Tuning a nanobody against a DUF4911 protein

A site built from a strand beside a helix poses a double chemical problem. Exposed backbone needs precisely placed hydrogen-bond partners, while nonpolar side chains need covering without stranding the charges around them. The target here, a DUF4911 domain-containing protein from Desulfocapsaceae, presented such a surface. All structures and effects described below were computed, and none was confirmed by experiment.

Target sequence: MAVLKTQYLRISKDKFHYLKFILEGYDNLAILSSFDNNGVVVLRYPDGLSRELFELLESIAVDIGPGF

Starting nanobody: QVQLQESGGGLVQAGGSLRLSCAASGGTVSSYIMGWFRQAPGKEREFVAASEHGDLSPYYADSVRGRFTISRDNAKNTVYLEMNSLKPEDTAVYYCAASRIPFVILLNEDGYSFWGQGTQVTVSS

A model of the two together, with the target as the first chain:
């Protein structure tokens, strides 16, 4: 059984559902949940998929960061 | 590739203040999310603070919120960590880090690709 890792990140507050939709389109590469009221979200993902997750995040960062 | 060098560490009494600097070369700090992490002996490296592009609000670990301030000087290509009201539990090697992933603040070390060598901060009681 793969070990699940946790990644915390701050995104734009209005982009939670957008990020969730993208992750669902990537076969639920990571499971998204809300963490606090400051736009911090939690991603839980298999350890073996870290590279794929960070590549995806880099590709969509402009769309989920503050100012979008 | 950006290279990072910390300075400003040292020995300070509890309640004191210290400012760390992180000078960047081979890249510009404005192109990265810049963060500070720390590692006490026998513990995992932990998030301290991160700043994103522009003037958007930085993010701080709960243990330092209200005591530490991260800032940047893009003209000097340098990031700072102003540490006030220092406690013995702040004793650690402090690392500057940069992430290629723009616009979002990553609170775990896994998302940071570039690291300095670290600077020791020791807070005596």
């Amino acid at each position: 059984m793969a070990v699940l890792k946790t990644q915390y990140l701050r995104i734009s507050k209005d982009k939670f559902h957008y990020l969730k939709f993208i992750l669902e389109g990537y076969d639920n590469l990571a499971i998204l949940s809300s963490f606090d009221n400051n736009g911090v979200v939690v991603l839980r993902y298999p350890d073996g998929l870290s590279r794929e997750l960070f590549e995806l995040l880099e590709s969509i960062a402009v769309d989920i960061g503050p100012g979008f | 590739q950006v290279q990072l060098q910390e300075s400003g560490g040292g020995l300070v009494q509890a309640g004191g203040s210290l400012r760390l600097s992180c000078a960047a070369s081979g890249g510009t700090v404005s192109s990265y999310i810049m963060g500070w992490f720390r590692q006490a002996p026998g513990k995992e490296r932990e998030f301290v603070a991160a700043s994103e592009h522009g003037d958007l609000s930085p993010y701080y670990a709960d243990s330092v919120r209200g005591r530490f301030t991260i800032s940047r000087d893009n003209a000097k290509n340098t990031v700072y960590l102003e540490m006030n009201s220092l406690k013995p539990e702040d004793t650690a090697v402090y690392y500057c880090a940069a992430s290629r992933i723009p616009f979002v603040i990553l609170l775990n070390e896994d998302g940071y690709s570039f690291w300095g060598q670290g600077t020791q901060v020791t807070v005596s009681s």

Numbering runs sequentially along each chain, without an antibody scheme. At the start, the binder's CDR3 loop supplied most contacts. Its residues 101 to 104 lay against the target's helical face, from Phe54 to Ile64, and residues 105 to 108 followed the target strand from Arg10 back to Thr6. CDR2 touched the target's Arg10, Val40 and Pro66. Each step applied swaps to the best design so far, the incumbent.

The first step, Phe103Lys/Asp110Arg, was predicted to be strongly beneficial. Phe103 had rested on the target's Ala61 and Val62, whereas lysine lay along Val62 and Gly65. Arg110 exchanged the aspartate's salt bridge to target Lys5 for one to Asp47, added a hydrogen bond to Ser50 and stayed against Phe54. Its longer reach may have helped, though the swaps were not tested separately. Both entered the incumbent.

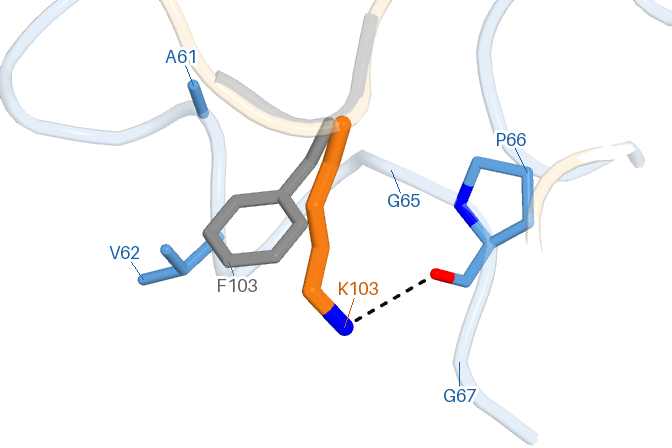
Phe103Lys, with the old side chain gray, the new one orange, and target Ala61, Val62, Gly65, Pro66 and Gly67 blue. Throughout, dashed lines are the polar contacts of just the one model drawn; the discussion ignores those that don't recur across predictions.

With Asp55Ile/Leu107Asp, computed binding went down sharply, and the pair was dropped. Asp55 had only grazed target Pro66, but Leu107 had paired its backbone with target Tyr8 and nestled against Tyr8, Leu9 and Val40. The variant could not be placed reliably, plausibly because a carboxylate is costly to bury among nonpolar groups.

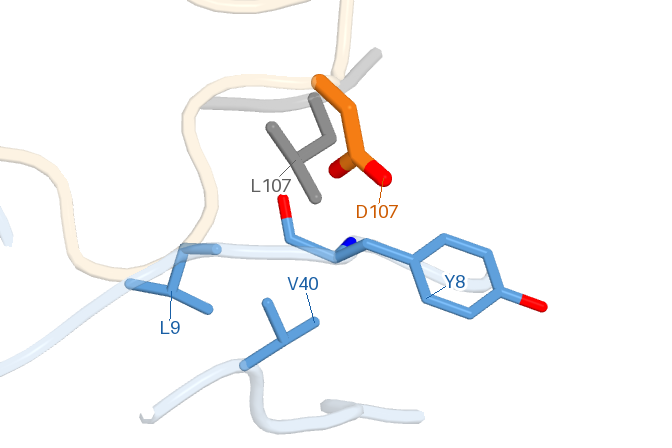
Leu107Asp, overlaid on the earlier design's pose, with target Tyr8, Leu9 and Val40.

Leu56Asp/Leu106Asp was predicted to be deleterious and was not kept. Position 56 had no stable contact before or after. Leu106 had brushed the target's Gln7, Tyr8, Leu9 and Phe54, while aspartate touched Leu9 and hydrogen-bonded to Gln7. However, binder Asn108 lost its own bond to Gln7, and binder Arg110 came near the like charge of target Lys5, which may have outweighed the gain.

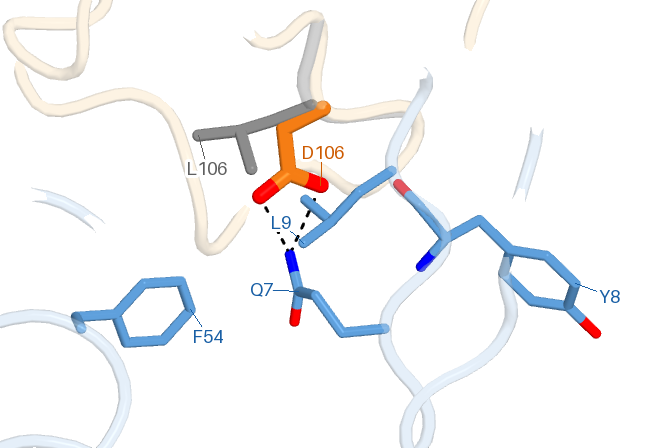
Leu106Asp beside target Gln7, Tyr8, Leu9 and Phe54.

Asn108Glu, tried alone, sent computed binding far down, so asparagine stayed. Its hydrogen bonds had reached target Gln7 and the backbone of Thr6 and Tyr8. Glutamate lay against Gln7 and Tyr8 without making any of them. An amide can both donate and accept hydrogen bonds, so a longer side chain that only accepts was probably a poor match.

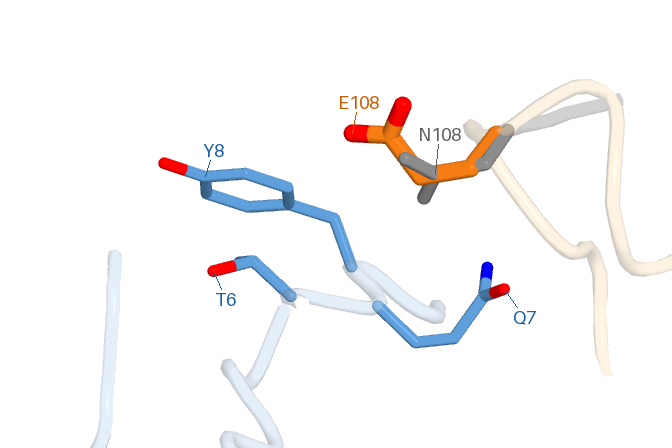
Asn108Glu with target Thr6, Gln7 and Tyr8.

Next came Gly111Ser, predicted to be strongly deleterious and discarded. Glycine had made only glancing contact with target Phe54, and the variant had no dependable pose. That faint contact explained little, although the loop may have needed glycine's small size or unusual backbone freedom.

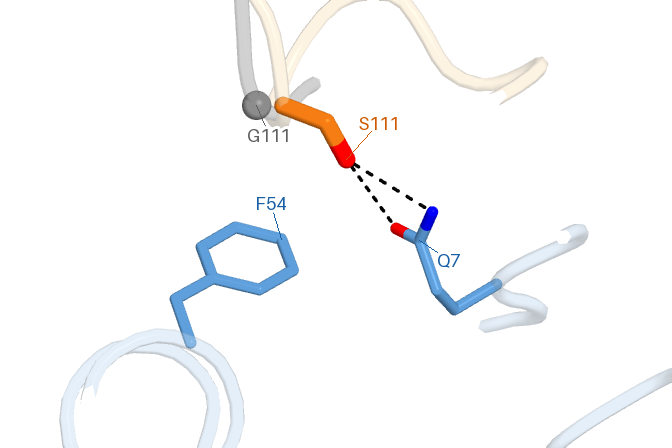
Gly111Ser near target Gln7 and Phe54.

After Ile101Met/Ser113Asp, computed binding went up, and both swaps were carried forward. In the incumbent, Ile101 had leaned on target Glu58, while methionine also reached Leu57 and Ala61. Nearby, binder Pro102 gained contact with target Val62, and binder Val104 with target Ile11. Position 113 made no steady contact either way, so flexible methionine settling along the helix seemed the likelier cause, though it was not isolated.

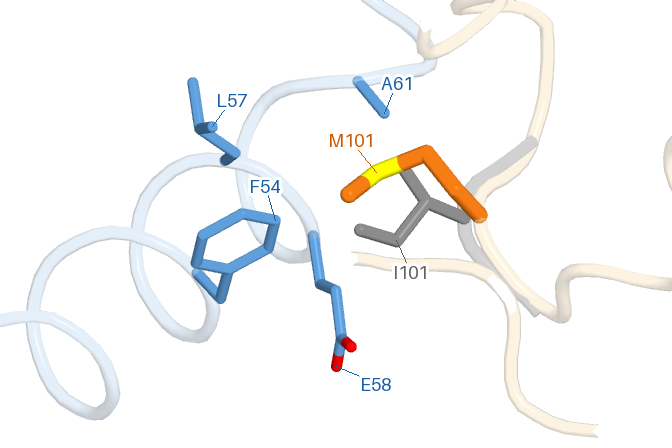
Ile101Met against target Phe54, Leu57, Glu58 and Ala61.

Ser57Pro/Asn108His was predicted to be highly deleterious, leaving the incumbent in place. Ser57 had scarcely met target Arg10, whereas Asn108 had been hydrogen-bonded along the target strand. No trustworthy complex emerged. A histidine ring may not have fitted where the amide did, and proline could also have distorted CDR2.

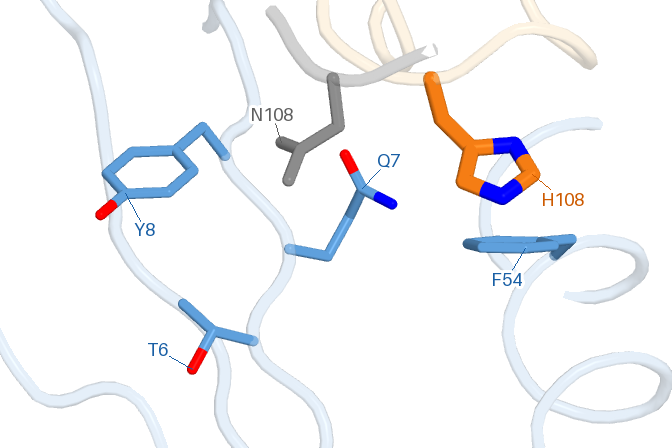
Asn108His with target Thr6, Gln7, Tyr8 and Phe54.

For Tyr59Asn/Asn108Asp, computed binding went down steeply, and neither swap was retained. Tyr59 had covered the target's Arg10, Asn38 and Val40, and the variant found no reliable position. Aspartate has nearly asparagine's shape but cannot donate to a backbone carbonyl. That deficit, the missing aromatic ring, or both could have been responsible.

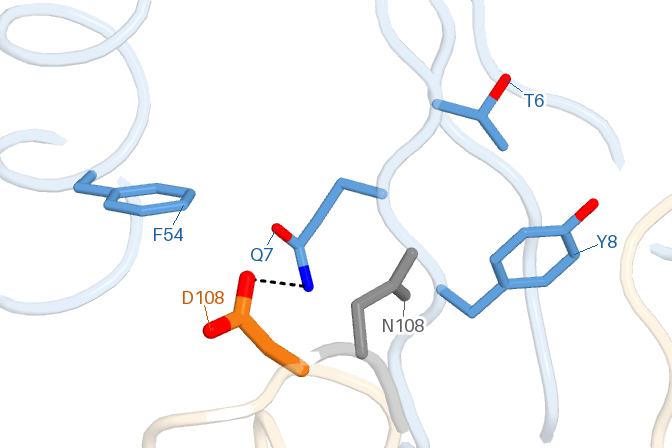
Asn108Asp beside target Thr6, Gln7, Tyr8 and Phe54.

Met101Ile/Leu106Pro was predicted to be strongly deleterious and was set aside. Of methionine's partners on the target, isoleucine kept only Leu57. Proline touched target Leu9, but the binder's Tyr59, Pro102 and Val104 each lost some packing. Proline restricts the backbone, so it may have strained the strand-pairing segment just as coverage of the helix shrank.

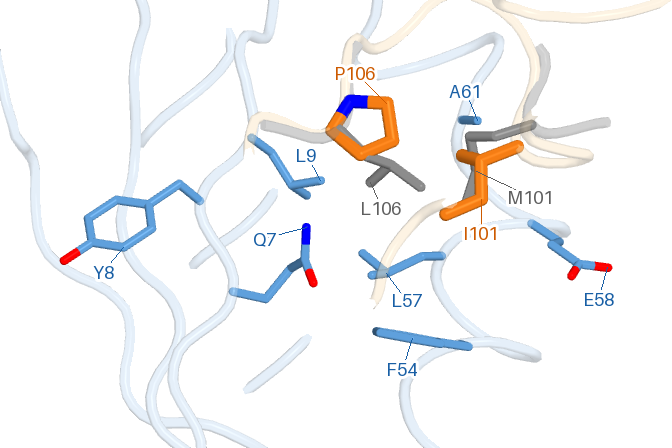
Met101Ile/Leu106Pro with target Gln7 to Leu9, Phe54, Leu57, Glu58 and Ala61.

Asn108Leu/Gly111Val drove computed binding far down, and the incumbent stood. The variant gave no credible pose. Leucine's side chain could not replace asparagine's hydrogen bonds to the target strand, and valine added bulk near target Phe54. Each position had already proved sensitive alone, so either swap might have sufficed.

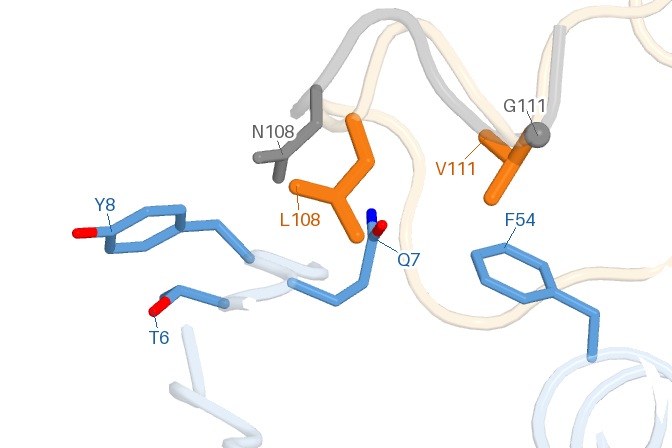
Asn108Leu/Gly111Val, superposed on the earlier design's pose, with target Thr6, Gln7, Tyr8 and Phe54.

The pair Ile105Lys/Leu107Phe was predicted to be severely deleterious and was rejected. Ile105 and Leu107 had formed backbone hydrogen bonds with target Arg10 and Tyr8, respectively, while also lying against those residues. The variant's placement was uncertain. Lysine may have been repelled by Arg10, and phenylalanine may have crowded the target's Tyr8 and Val40.

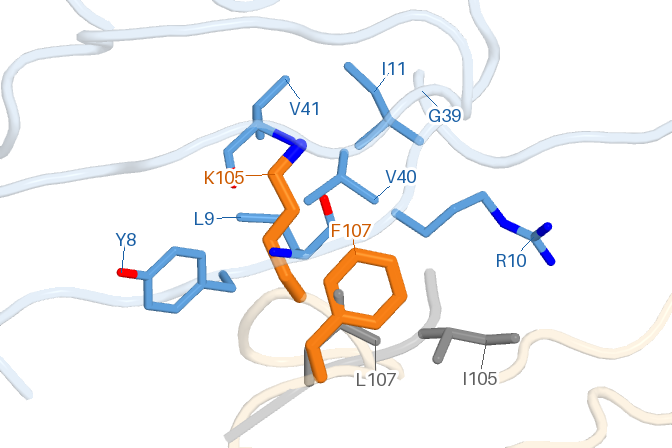
Ile105Lys/Leu107Phe, laid over the earlier design's pose, with target Tyr8 to Ile11 and Gly39 to Val41.

With Leu106Glu/Leu107Ala, computed binding went a long way down, so both leucines remained. No well-defined complex was available to inspect. Alanine would have removed most of Leu107's packing against target Tyr8 and Val40, and glutamate would have brought charge near target Leu9 and Phe54, but their shares could not be separated.

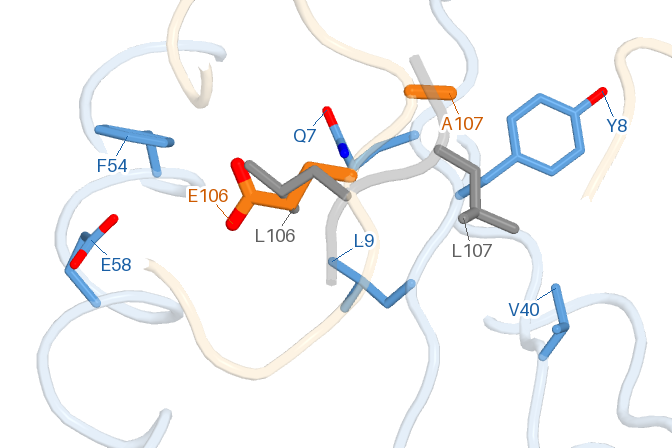
Leu106Glu/Leu107Ala among target Gln7, Tyr8, Leu9, Val40, Phe54 and Glu58.

Ile105Val was predicted to be deleterious and was not adopted. Valine preserved both the backbone hydrogen bond and the packing with target Arg10, yet neighbouring binder Val104 lost touch with target Ile11. Isoleucine's extra carbon may have helped seat the loop, which would show how a small trim can be felt next door.

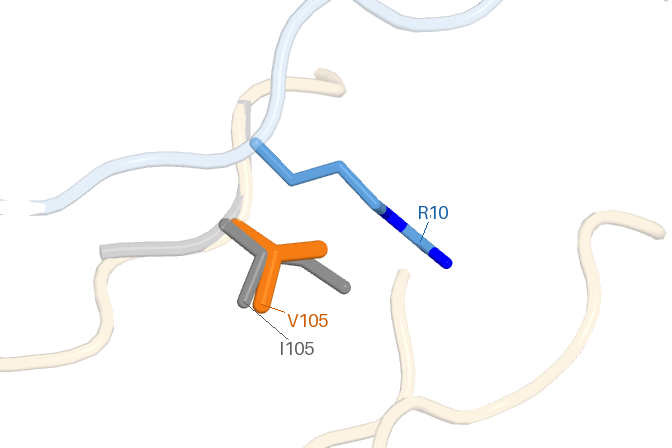
Ile105Val beside target Arg10.

Met101Leu/Leu106Thr took computed binding down sharply, and the incumbent was unchanged. Leucine held target Glu58 but not Leu57 or Ala61, while threonine rested on target Leu9. Binder Val104 also left target Ile11, and binder Arg110 lost its bond to target Ser50. Like isoleucine, branched leucine seemed to follow the helix less well than methionine, though threonine may have contributed to the loss.

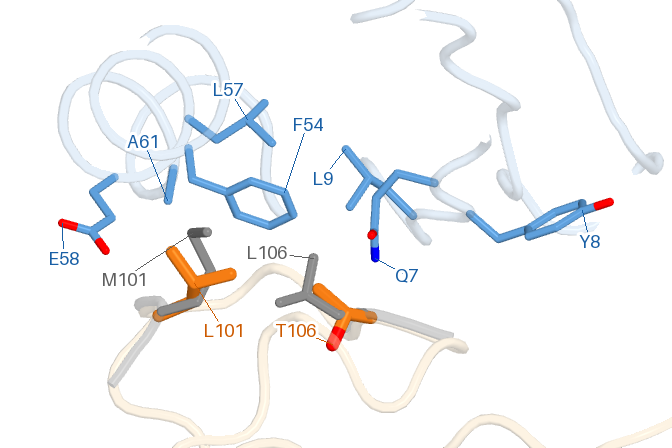
Met101Leu/Leu106Thr with target Gln7 to Leu9, Phe54, Leu57, Glu58 and Ala61.

Lys103Phe/Arg110Asp, restoring the starting residues, was predicted to be deleterious, so lysine and arginine stayed. Phenylalanine met the target's Ala61, Val62 and Phe68 in place of Val62 and Gly65. Aspartate regained the bridge to target Lys5 but gave up arginine's links to Tyr45, Asp47 and Ser50. The binder's Pro102 and Val104 lost packing, although its Leu106 and Leu107 gained some. This agreed with the first step, again without separating the swaps.

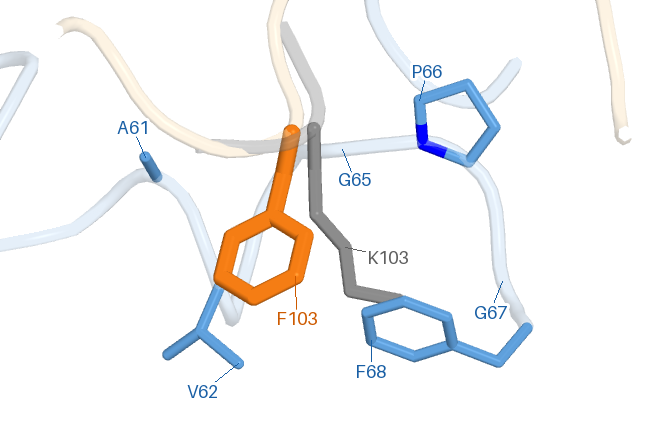
Lys103Phe near target Ala61, Val62 and Gly65 to Phe68.

With Leu106Asn alone, computed binding went up, giving a new incumbent. Where leucine had made only light contacts, asparagine hydrogen-bonded to target Gln7 and sat against Leu9. Binder Tyr59 gained a hydrogen bond to target Asp36, and binder Arg110 a backbone hydrogen bond with Gln7. In exchange, the bonds from binder Asn108 to Gln7 and from Arg110 to target Ser50 disappeared, and binder Asp113 approached the like charge of target Glu58. Aspartate had also reached Gln7 from here, so the advantage may have lain in doing so without a charge.

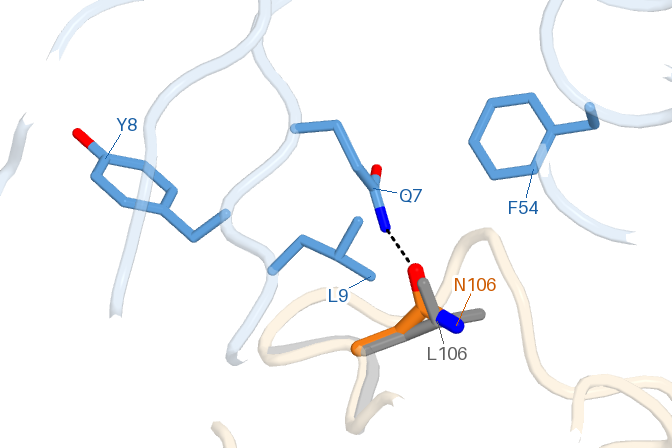
Leu106Asn beside target Gln7, Tyr8, Leu9 and Phe54.

Asn108Tyr was predicted to be strongly deleterious and was discarded. Asn108 had still been bonded to the backbone of target Thr6 and Tyr8, and with tyrosine no convincing pose remained. The large ring probably could not reproduce those short-range bonds.

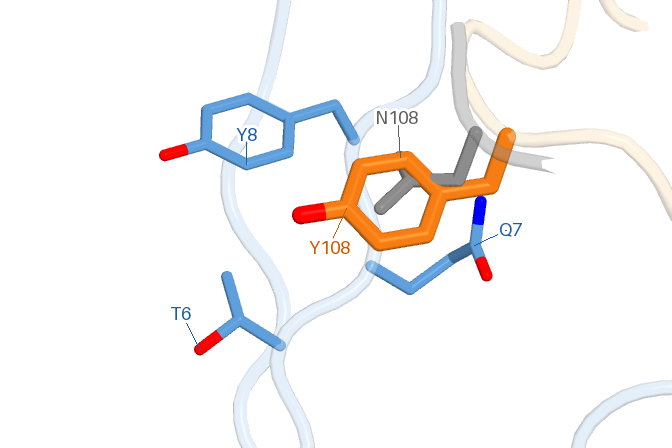
Asn108Tyr with target Thr6, Gln7 and Tyr8.

After Leu56Phe/Ile105Trp, computed binding went down steeply, and the incumbent held. Leu56 had by then settled on target Phe68, while Ile105 remained paired with target Arg10. The variant could not be positioned with confidence. Tryptophan may have been too bulky beside the strand, though an effect of phenylalanine could not be excluded.

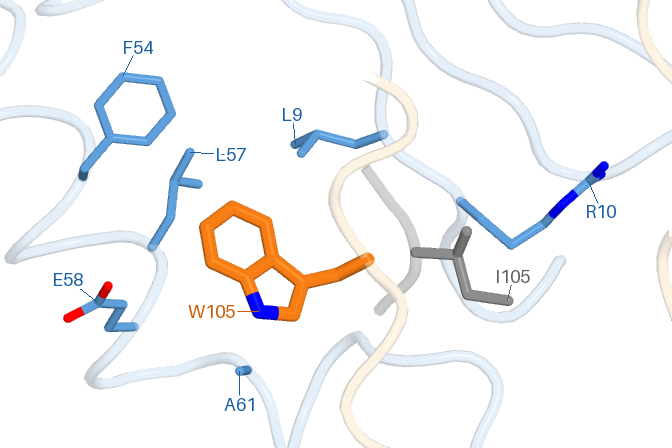
Ile105Trp with target Leu9, Arg10, Phe54, Leu57, Glu58 and Ala61.

The best design overall therefore carried Ile101Met/Phe103Lys/Leu106Asn/Asp110Arg/Ser113Asp. Its predicted binding was far better than that of the starting nanobody, and its interface was modelled with confidence.

Final nanobody: QVQLQESGGGLVQAGGSLRLSCAASGGTVSSYIMGWFRQAPGKEREFVAASEHGDLSPYYADSVRGRFTISRDNAKNTVYLEMNSLKPEDTAVYYCAASRMPKVINLNERGYDFWGQGTQVTVSS

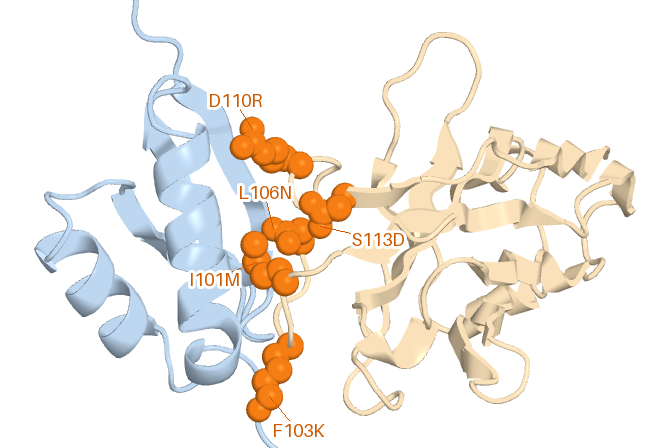
The whole final complex, with the target pale blue, the binder pale orange and side chains that differ from the start as orange spheres.

Taken together, the predictions favored a binder whose CDR3 paired with the target strand while covering the adjacent helix. Along the strand, they favored medium-sized aliphatic residues at binder positions 105 and 107: isoleucine over valine against target Arg10, and leucine against target Tyr8 and Val40. Alternating with these were small neutral amides, Asn106 for target Gln7 and Asn108 for the backbone of target Thr6 and Tyr8. On the helix, the preferred binder offered a flexible Met101 and nonpolar Pro102 and Val104. Lys103 and Arg110 were favored as a pair, although arginine's salt bridge was not among the final contacts. From CDR2, Tyr59 covered target Arg10 and Val40, and Glu52 formed a salt bridge with Arg10.

The predictions argued most clearly against replacing the binder's Asn108 or enlarging its Gly111. With less certainty, because the swaps came in pairs, they also disfavored branched residues at binder position 101, positive charge or great bulk at 105, acids, proline or threonine at 106, and charged, tiny or aromatic side chains at 107.